Researcher: The site on the copper resistance protein CopC mixes aromatic and aliphatic side chains with prolines and charges, so a binder has to cover greasy surface while satisfying the polar groups around it.

The target is MKTNISKLTGFVLVMAALLAAPTDRAKAAELSAPMIYVDAPVSDAPVNSPVQVTLHFEAPNGSEIDVASFQVLYRFGIFKKDITKQILRFVTLTSTGLTGSTPPDLPPGLHTLIIRIRDTQHRLGEQILSLRVDR

The starting 87-residue minibinder is SPFENFAEWNDQDEDQDKDVDADENAPIPVLRRSRRQARREVRRYRRMARRHGLSPRERRWYRFAKRRLRRARRILRRAERRAAAAA

Modelled complex:
């Protein structure tokens, strides 16, 4: 029992976990999805526009970052606006990350950006970047 | 004044609005908060314009804020009509 049947029981439990509903798979998606890390800005302190931004990406094993899939959405209330083309004028984007700045003249206040990237298997990585702009 | 060039403002804003998605099915309290937030942003730009004027880029953000307010009002009214019809 403990030798062969125990290993078979553990294997079946793992397979059952893989068949769980998508809402229960947030942990698995986190392990098997592209990751976006915000290297700058490093604090919640207020900043002035244009804001210097540095990101880096990490793809799951066996895949690569799909740079063409890069997307930035500006969220305000119930609205989301795709500002990817505007951002790309001010940044350098590669498969390893992004460095550059936001558009100049951001109004004062809290700005929320949804940053998205996919890997070559079309899995979505997403990160929320909040910028507190003072002046 | 940049505020008086309505035709230029309209053309640019319409192209930008094609990329703006909205959660029109949000609960009415959420839609009311979104309308209130949009109104506060418009008021902020009007205050900045009175104090310092607006740069060309700030003018673009002001145009977005006004369009967001108009759209938030329209979405809220539509949701209120749906709720009244369902009652």
């Amino acid at each position: 029992m403990k030798t062969n049947i125990s290993k078979l029981t553990g294997f079946v439990l793992v397979m059952a976990a893989l068949l769980a509903a998508p809402t229960d798979r947030a942990k698995a998606a986190e392990l098997s999805a592209p990751m976006i890390y915000v290297d700058a800005p490093v604090s919640d302190a207020p900043v002035n526009s244009p804001v210097q931004v540095t990101l880096h990406f990490e793809a799951p094993n066996g895949s690569e970052i799909d740079v063409a899939s890069f997307q930035v959405l500006y969220r305000f209330g119930i609205f989301k606006k795709d500002i990817t083309k505007q951002i790309l004028r001010f940044v350098t984007l590669t498969s390893t990350g992004l460095t550059g700045s936001t558009p100049p003249d951001l109004p004062p206040g809290l700005h929320t950006l949804i940053i998205r990237i996919r890997d070559t298997q079309h899995r979505l990585g997403e990160q929320i970047l909040s910028l507190r702009v003072d002046r | 004044s940049p505020f008086e060039n309505f035709a230029e403002w309209n053309d640019q804003d319409e192209d930008q609005d094609k990329d703006v998605d909205a959660d029109e099915n949000a609960p009415i309290p959420v839609l009311r908060r979104s309308r209130r937030q949009a109104r506060r942003e418009v008021r902020r730009y009007r205050r900045m314009a009175r104090r310092h004027g607006l740069s060309p880029r700030e003018r673009r953000w002001y145009r977005f804020a006004k369009r967001r307010l108009r759209r938030a009002r329209r979405i809220l009214r539509r949701a209120e009509r749906r709720a009244a019809a369902a009652a």

Modeller: Every structure and every effect on binding here comes from computation, not experiment. The best design so far serves as the baseline for each round.

Researcher: The first round pairs D19A and R57Q. The binder's Asp19, in helix 2, grazes target Lys80 and Lys81, and Arg57, in helix 4, rests on target Asp105. Does the variant retain, exceed or fall short of baseline binding?

Modeller: It is predicted to retain it, and the baseline stays. Ala19 still grazes the lysines, while Gln57 only brushes Asp105. Neither charge seems essential here.

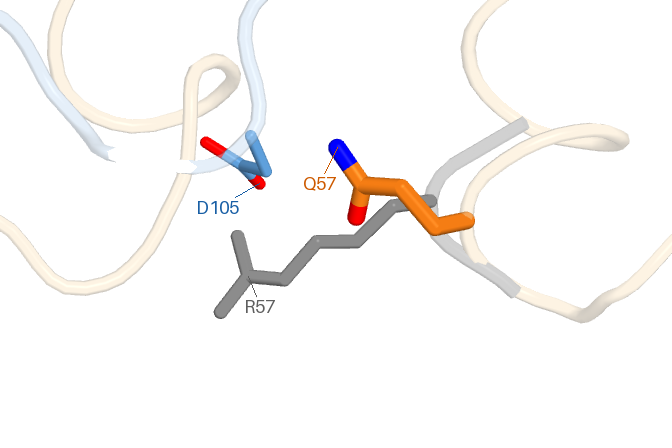
R57Q beside target Asp105, with the old side chain gray, the new one orange and target residues blue. In every panel, a dashed line is a polar contact in that particular model; the description keeps to bonds found in a majority of the models.

Researcher: Helix 4's Glu58 has no steady target contact. Is E58N tolerated without loss of affinity?

Modeller: Yes, with predicted affinity about unchanged. Asn58 just reaches target Pro107, apparently too lightly to matter, and is not kept.

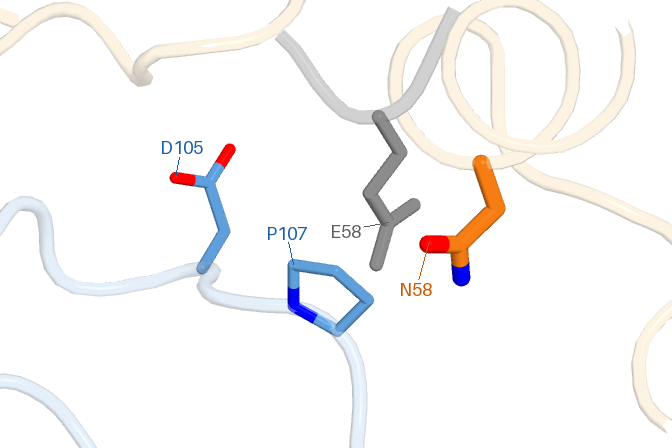
E58N with target Asp105 and Pro107.

Researcher: Ala38 and His52, in helix 3, also lack steady contacts. Do A38V and H52S together gain affinity?

Modeller: Yes, predicted affinity improves, and both enter the baseline. The pose shifts, with Val38 against target Phe76 and Phe79 and binder Asp17 in a salt bridge with Lys81. Ser52 has no steady partner. Valine's extra methyl groups plausibly fill space by the rings, but neither substitution is tested alone.

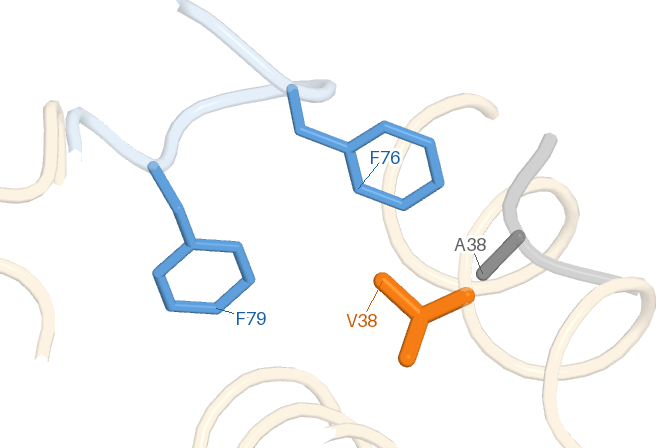
A38V with target Phe76 and Phe79.

Researcher: The binder's Ser1 skims target Pro107, and Phe6, in helix 1, skims Gln86. Would S1D with F6Y bind more strongly or more weakly?

Modeller: More weakly, by prediction. The binder moves, and neither new residue holds a contact. Losing such faint touches hardly explains the drop.

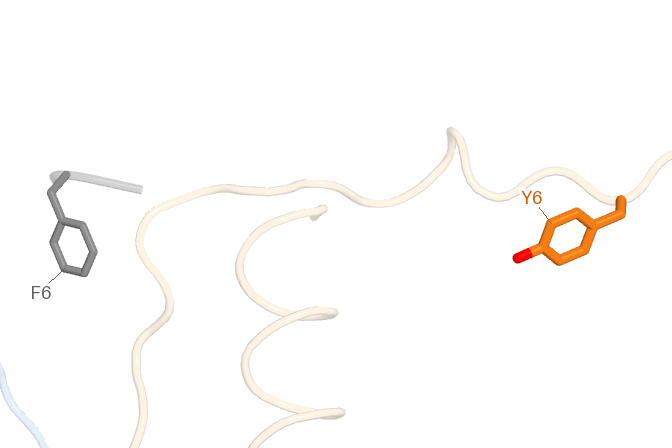
F6Y, with no target residue close enough to draw.

Researcher: Arg68, in helix 4, lies against target Phe76 and Phe79. What happens to binding with R68P?

Modeller: Predicted binding deteriorates sharply. Pro68 still meets both rings, but in a shifted pose without the Asp17 salt bridge. Proline probably distorts the helix, and it lacks arginine's long, flexible reach.

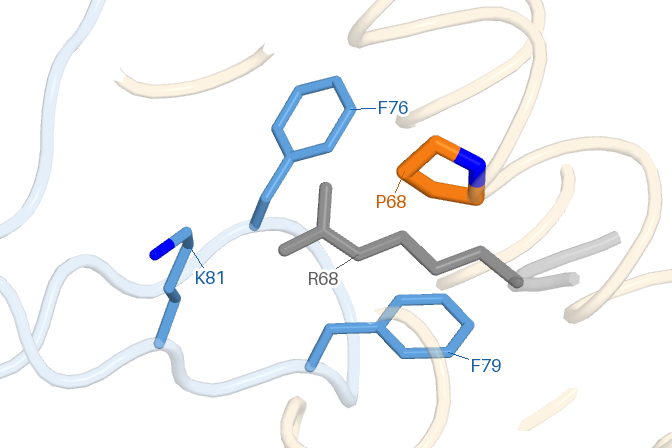
R68P with target Phe76, Phe79 and Lys81.

Researcher: Asp19 now leans on target Phe79 and Lys80. Gln37, in helix 3, touches Phe76 and hydrogen-bonds to Gly77's backbone. Would D19N with Q37R beat the baseline?

Modeller: Probably not; it is expected to fall far short. In the altered pose Asn19 loses its contacts and Arg37 barely reaches Gly77. Losing the grip on Phe76 and Gly77 may matter, though this round cannot divide the blame.

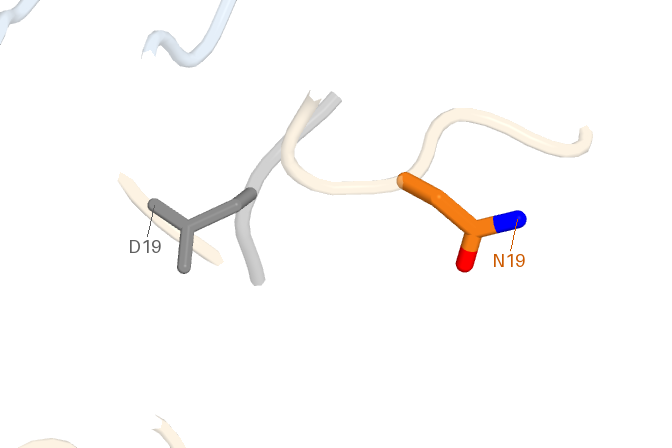
D19N, with no target residue near enough to show.

Researcher: The binder's loop residue Asp21 forms a backbone hydrogen bond and a salt bridge with target Lys80, and helix 4's Phe64 touches Lys81. With D21E and F64Y, is binding retained, exceeded or reduced?

Modeller: Reduced, in the model. The pose changes, Glu21 keeps only the backbone bond, and Tyr64 loses contact. Either loss could contribute; keeping a charge does not guarantee keeping its salt bridge.

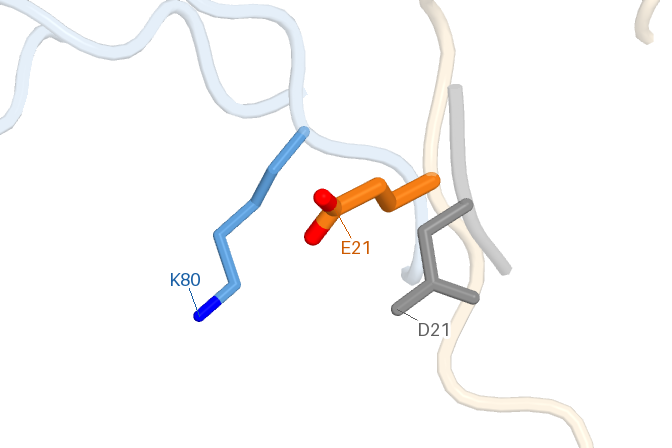
D21E with target Lys80.

Researcher: Ala22, in the same loop, sits against target Phe79. Is A22M tolerated?

Modeller: No, predicted affinity falls steeply, and no reliable binding arrangement emerges. Methionine may be too large for a spot where the loop runs close to the target.

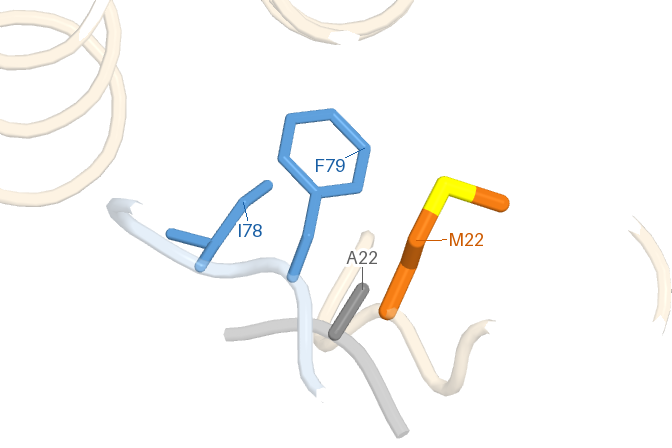
A22M with target Ile78 and Phe79.

Researcher: Back to Gln37, with its Phe76 contact and hydrogen bond to Gly77. Is Q37Y a gain-of-affinity substitution?

Modeller: Yes, computed affinity improves, and it joins the baseline. Tyr37 gives up the hydrogen bond but lies against both residues; a flat ring probably suits a phenylalanine and an exposed glycine backbone. As the pose shifts, binder Arg44 bonds to the backbone of target Pro108 and Val20 regains Phe79 and Lys81, while the Asp17 salt bridge goes.

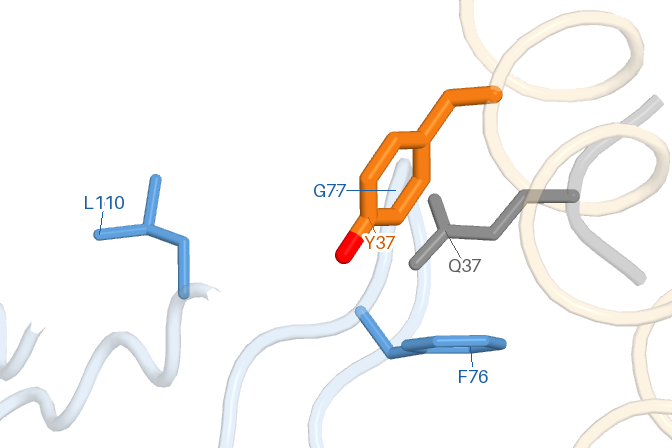
Q37Y with target Phe76, Gly77 and Leu110.

Researcher: Arg44 makes that bond to Pro108 from helix 3. Would R44I give a stronger or weaker binder?

Modeller: A much weaker one, the model predicts. Ile44 has no steady contact, the binder moves, and its Arg57 loses a salt bridge with Asp105. Isoleucine is short and has no side-chain donor for a backbone carbonyl, which likely removes an anchor.

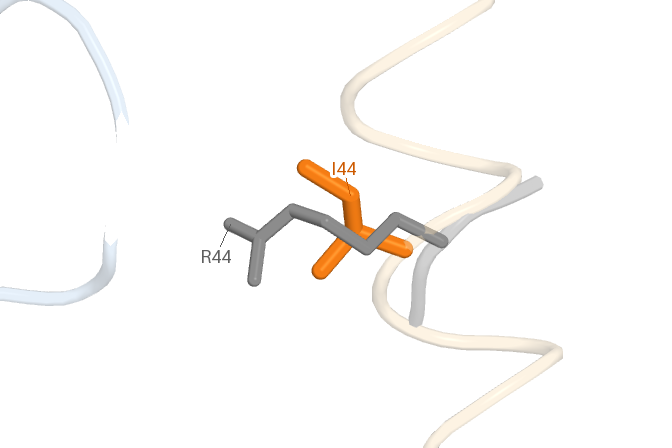
R44I, with no target residue within drawing range.

Researcher: Helix 1's Glu8 forms a salt bridge with target Arg89, and Arg68 still covers the two phenylalanines. What do E8R and R68V do?

Modeller: Expected binding deteriorates badly. Arg8 moves to target Pro107 and the Asp105 backbone, Val68 keeps only Phe79, and binder Val38 and Glu41 lose Phe76. Charge reversal and the shorter side chain at 68 are both plausible causes.

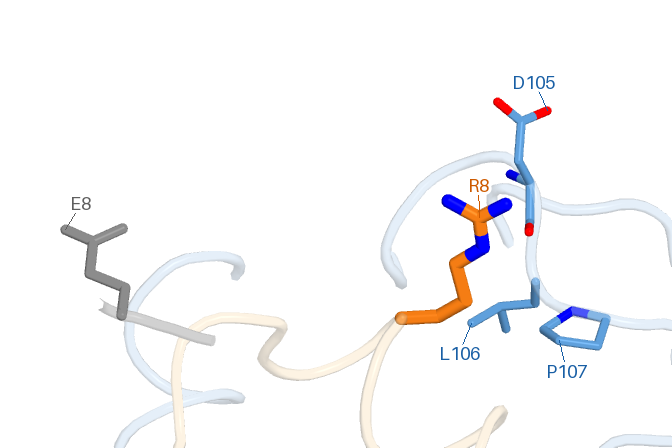
E8R with target Asp105, Leu106 and Pro107.

Researcher: The loop's Val20 nestles against target Phe79 and Lys81. Would V20I beat the baseline?

Modeller: Probably not; they are predicted to be even, so valine stays. Ile20 has the same partners, suggesting its extra carbon adds little.

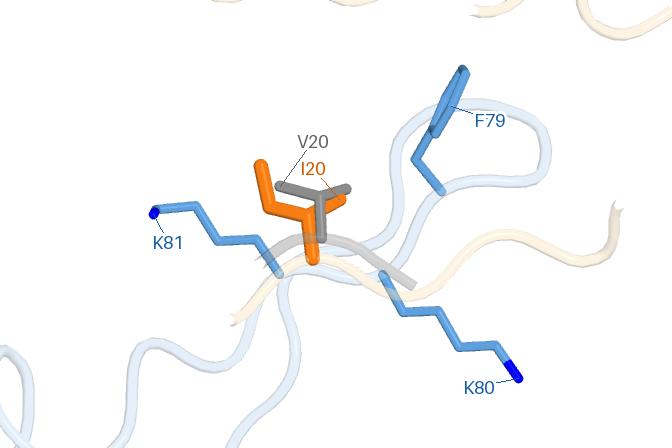
V20I with target Phe79, Lys80 and Lys81.

Researcher: Trp61, in helix 4, contacts target Tyr74 and Pro107. Does W61Y retain, exceed or fall short of baseline binding?

Modeller: It exceeds it in the prediction and becomes the baseline. Tyr61 keeps Pro107 and trades Tyr74 for Phe76 and His111. Binder Tyr45 gains packing and a hydrogen bond at Pro108, and Glu58 reaches Pro107. The smaller ring may let its neighbours settle closer.

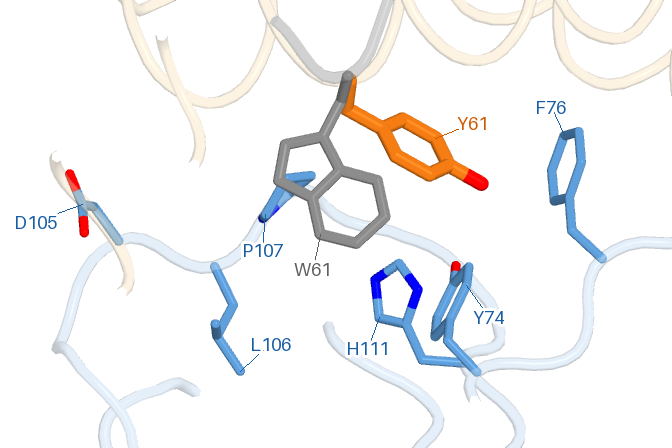
W61Y with target Tyr74, Phe76, Pro107 and His111.

Researcher: Asp19 is back to grazing Lys80 and Lys81. Is D19N tolerated alone?

Modeller: Yes, modelled affinity is about unchanged, and the baseline stands. The pose shifts, and Asn19 only brushes Lys81. This casts suspicion on Q37R in the earlier pair, although Asp19 was more engaged then.

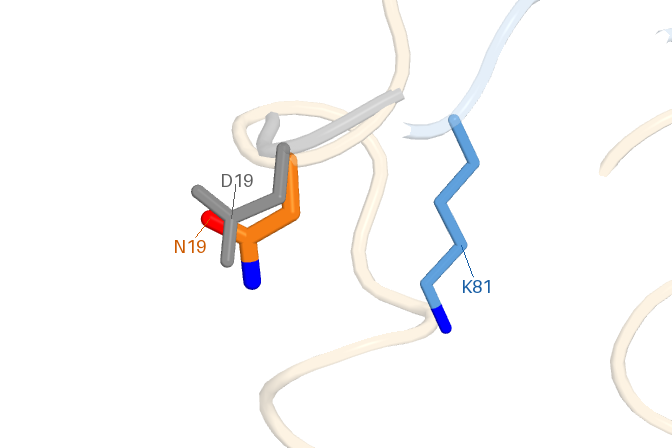
D19N with target Lys81.

Researcher: Ser34, in helix 3, fits against target Gly77 and Ile78 and hydrogen-bonds to Ile78's backbone. Does S34M gain affinity?

Modeller: No, it greatly reduces predicted affinity, leaving no trustworthy pose. Methionine removes the hydroxyl and probably crowds a close approach to the target's backbone.

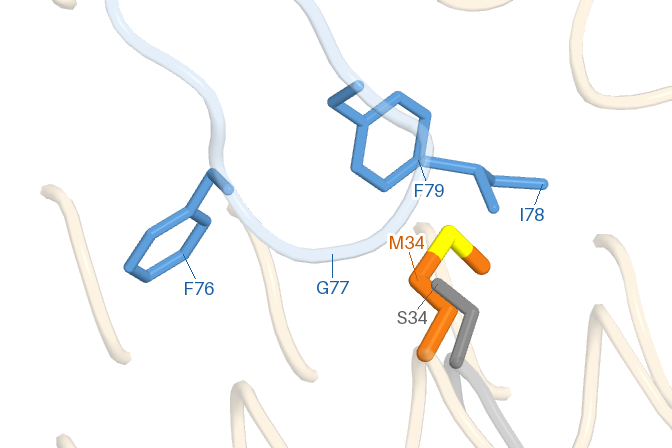
S34M with target Phe76, Gly77, Ile78 and Phe79.

Researcher: Tyr37 covers Phe76 and Gly77. Is Y37E stronger or weaker?

Modeller: Far weaker, as computed. Glu37 hydrogen-bonds to Gly77's backbone but leaves Phe76, and in the shifted pose Arg44 and Tyr45 lose their bonds to Pro108. A carboxylate seems a poor replacement for a ring on this nonpolar patch.

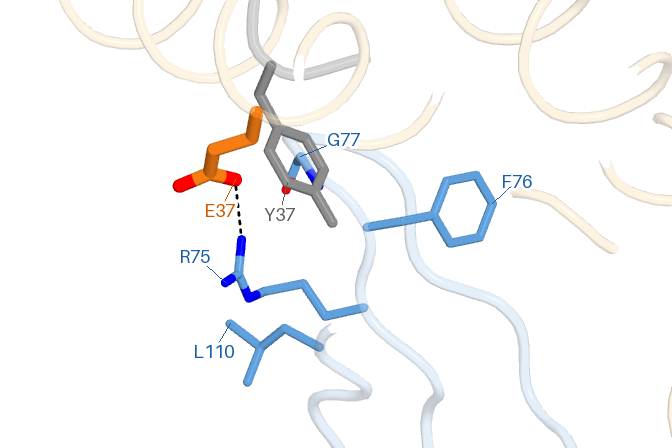
Y37E with target Arg75, Phe76, Gly77 and Leu110.

Researcher: What happens when S34M comes with R68F, replacing both the serine bonded to Ile78 and the arginine on Phe76 and Phe79?

Modeller: Predicted binding drops severely. Met34 touches target Phe76 through Phe79 but makes no hydrogen bond, Phe68 keeps only Phe79, and the binder is displaced. S34M alone does comparable harm, so the effect of R68F is unclear.

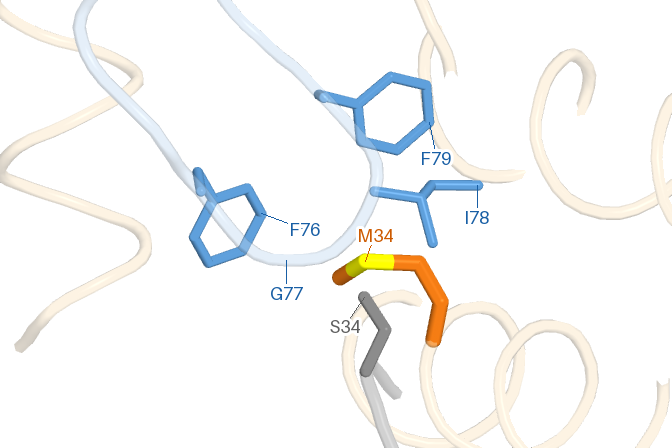
S34M with target Phe76, Gly77, Ile78 and Phe79.

Researcher: Glu8 and Asn10, in helix 1, have no steady contacts in this baseline. Would E8Y with N10Y beat it?

Modeller: Probably not; the prediction falls far short. Tyr8 meets target Asp105, Leu106 and Pro107, and Tyr10 meets Lys81, but Ser34 loses its bond to Ile78 and Tyr37 leaves Gly77. The new rings appear to favor a pose that sacrifices better contacts.

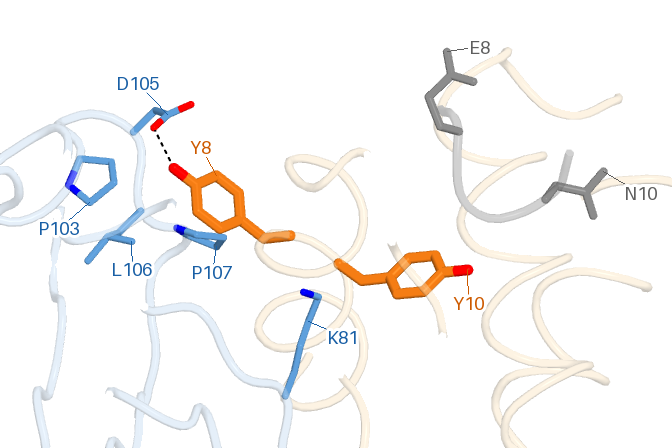
E8Y and N10Y with target Lys81, Pro103, Asp105, Leu106 and Pro107.

Researcher: Asp21 now has only its backbone bond to Lys80, and Ser34 still holds Gly77 and Ile78. With D21E and S34M, is binding retained, exceeded or reduced?

Modeller: Greatly reduced, by prediction. Glu21 keeps its bond, while Met34 touches Gly77, Ile78 and Phe79 without one. The pose moves, pulling Tyr37 and Val38 off Phe76. Methionine is again the likely cause.

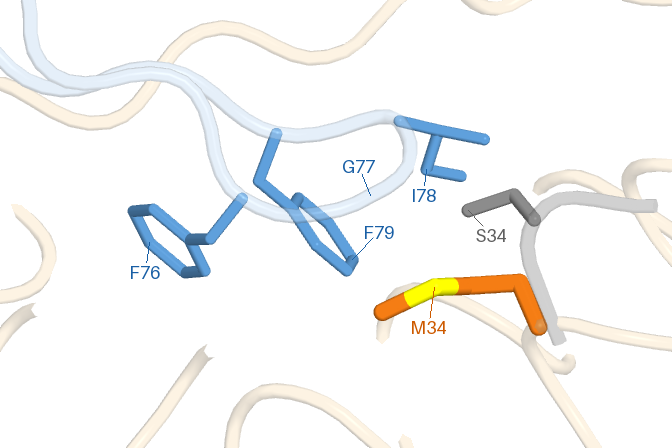
S34M with target Phe76, Gly77, Ile78 and Phe79.

Researcher: Which design is best overall?

Modeller: The one carrying Q37Y, A38V, H52S and W61Y, with a confidently modelled interface and far better predicted binding than the start.

Its sequence is SPFENFAEWNDQDEDQDKDVDADENAPIPVLRRSRRYVRREVRRYRRMARRSGLSPRERRYYRFAKRRLRRARRILRRAERRAAAAA

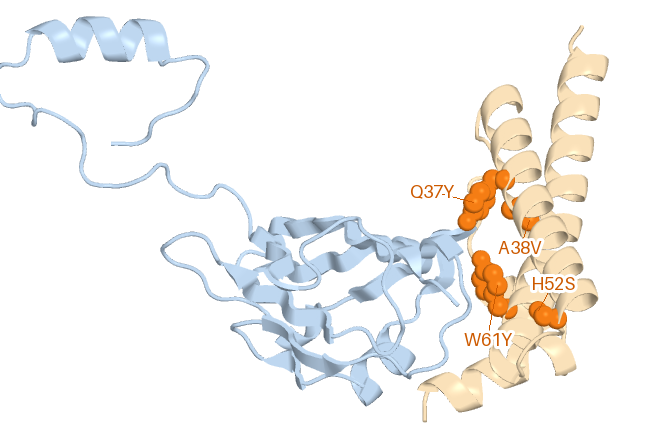
The final complex, with the target pale blue, the binder pale orange and the substituted side chains as orange spheres.

Researcher: What does this target want from a binder?

Modeller: The predictions favor nonpolar cover for target Phe76 and Phe79, supplied by the binder's Tyr37, Val38, Tyr61 and the long side chain of Arg68. At 61, tyrosine is preferred to tryptophan. They favor small residues at 22 and 34, and hydrogen bonds to the target's backbone: Ser34 and Asp23 to Ile78, Asp21 to Lys80, and Arg44 and Tyr45 to Pro108. Salt bridges from Arg57 to Asp105 and Glu58 to Arg135 complete the edge, though those positions tolerated change early on, as 19 and 20 did later.

They disfavor methionine at 22 or 34, charge at 37, isoleucine at 44, proline at 68, and additions to helix 1 that win contacts by pulling helix 3 out of place.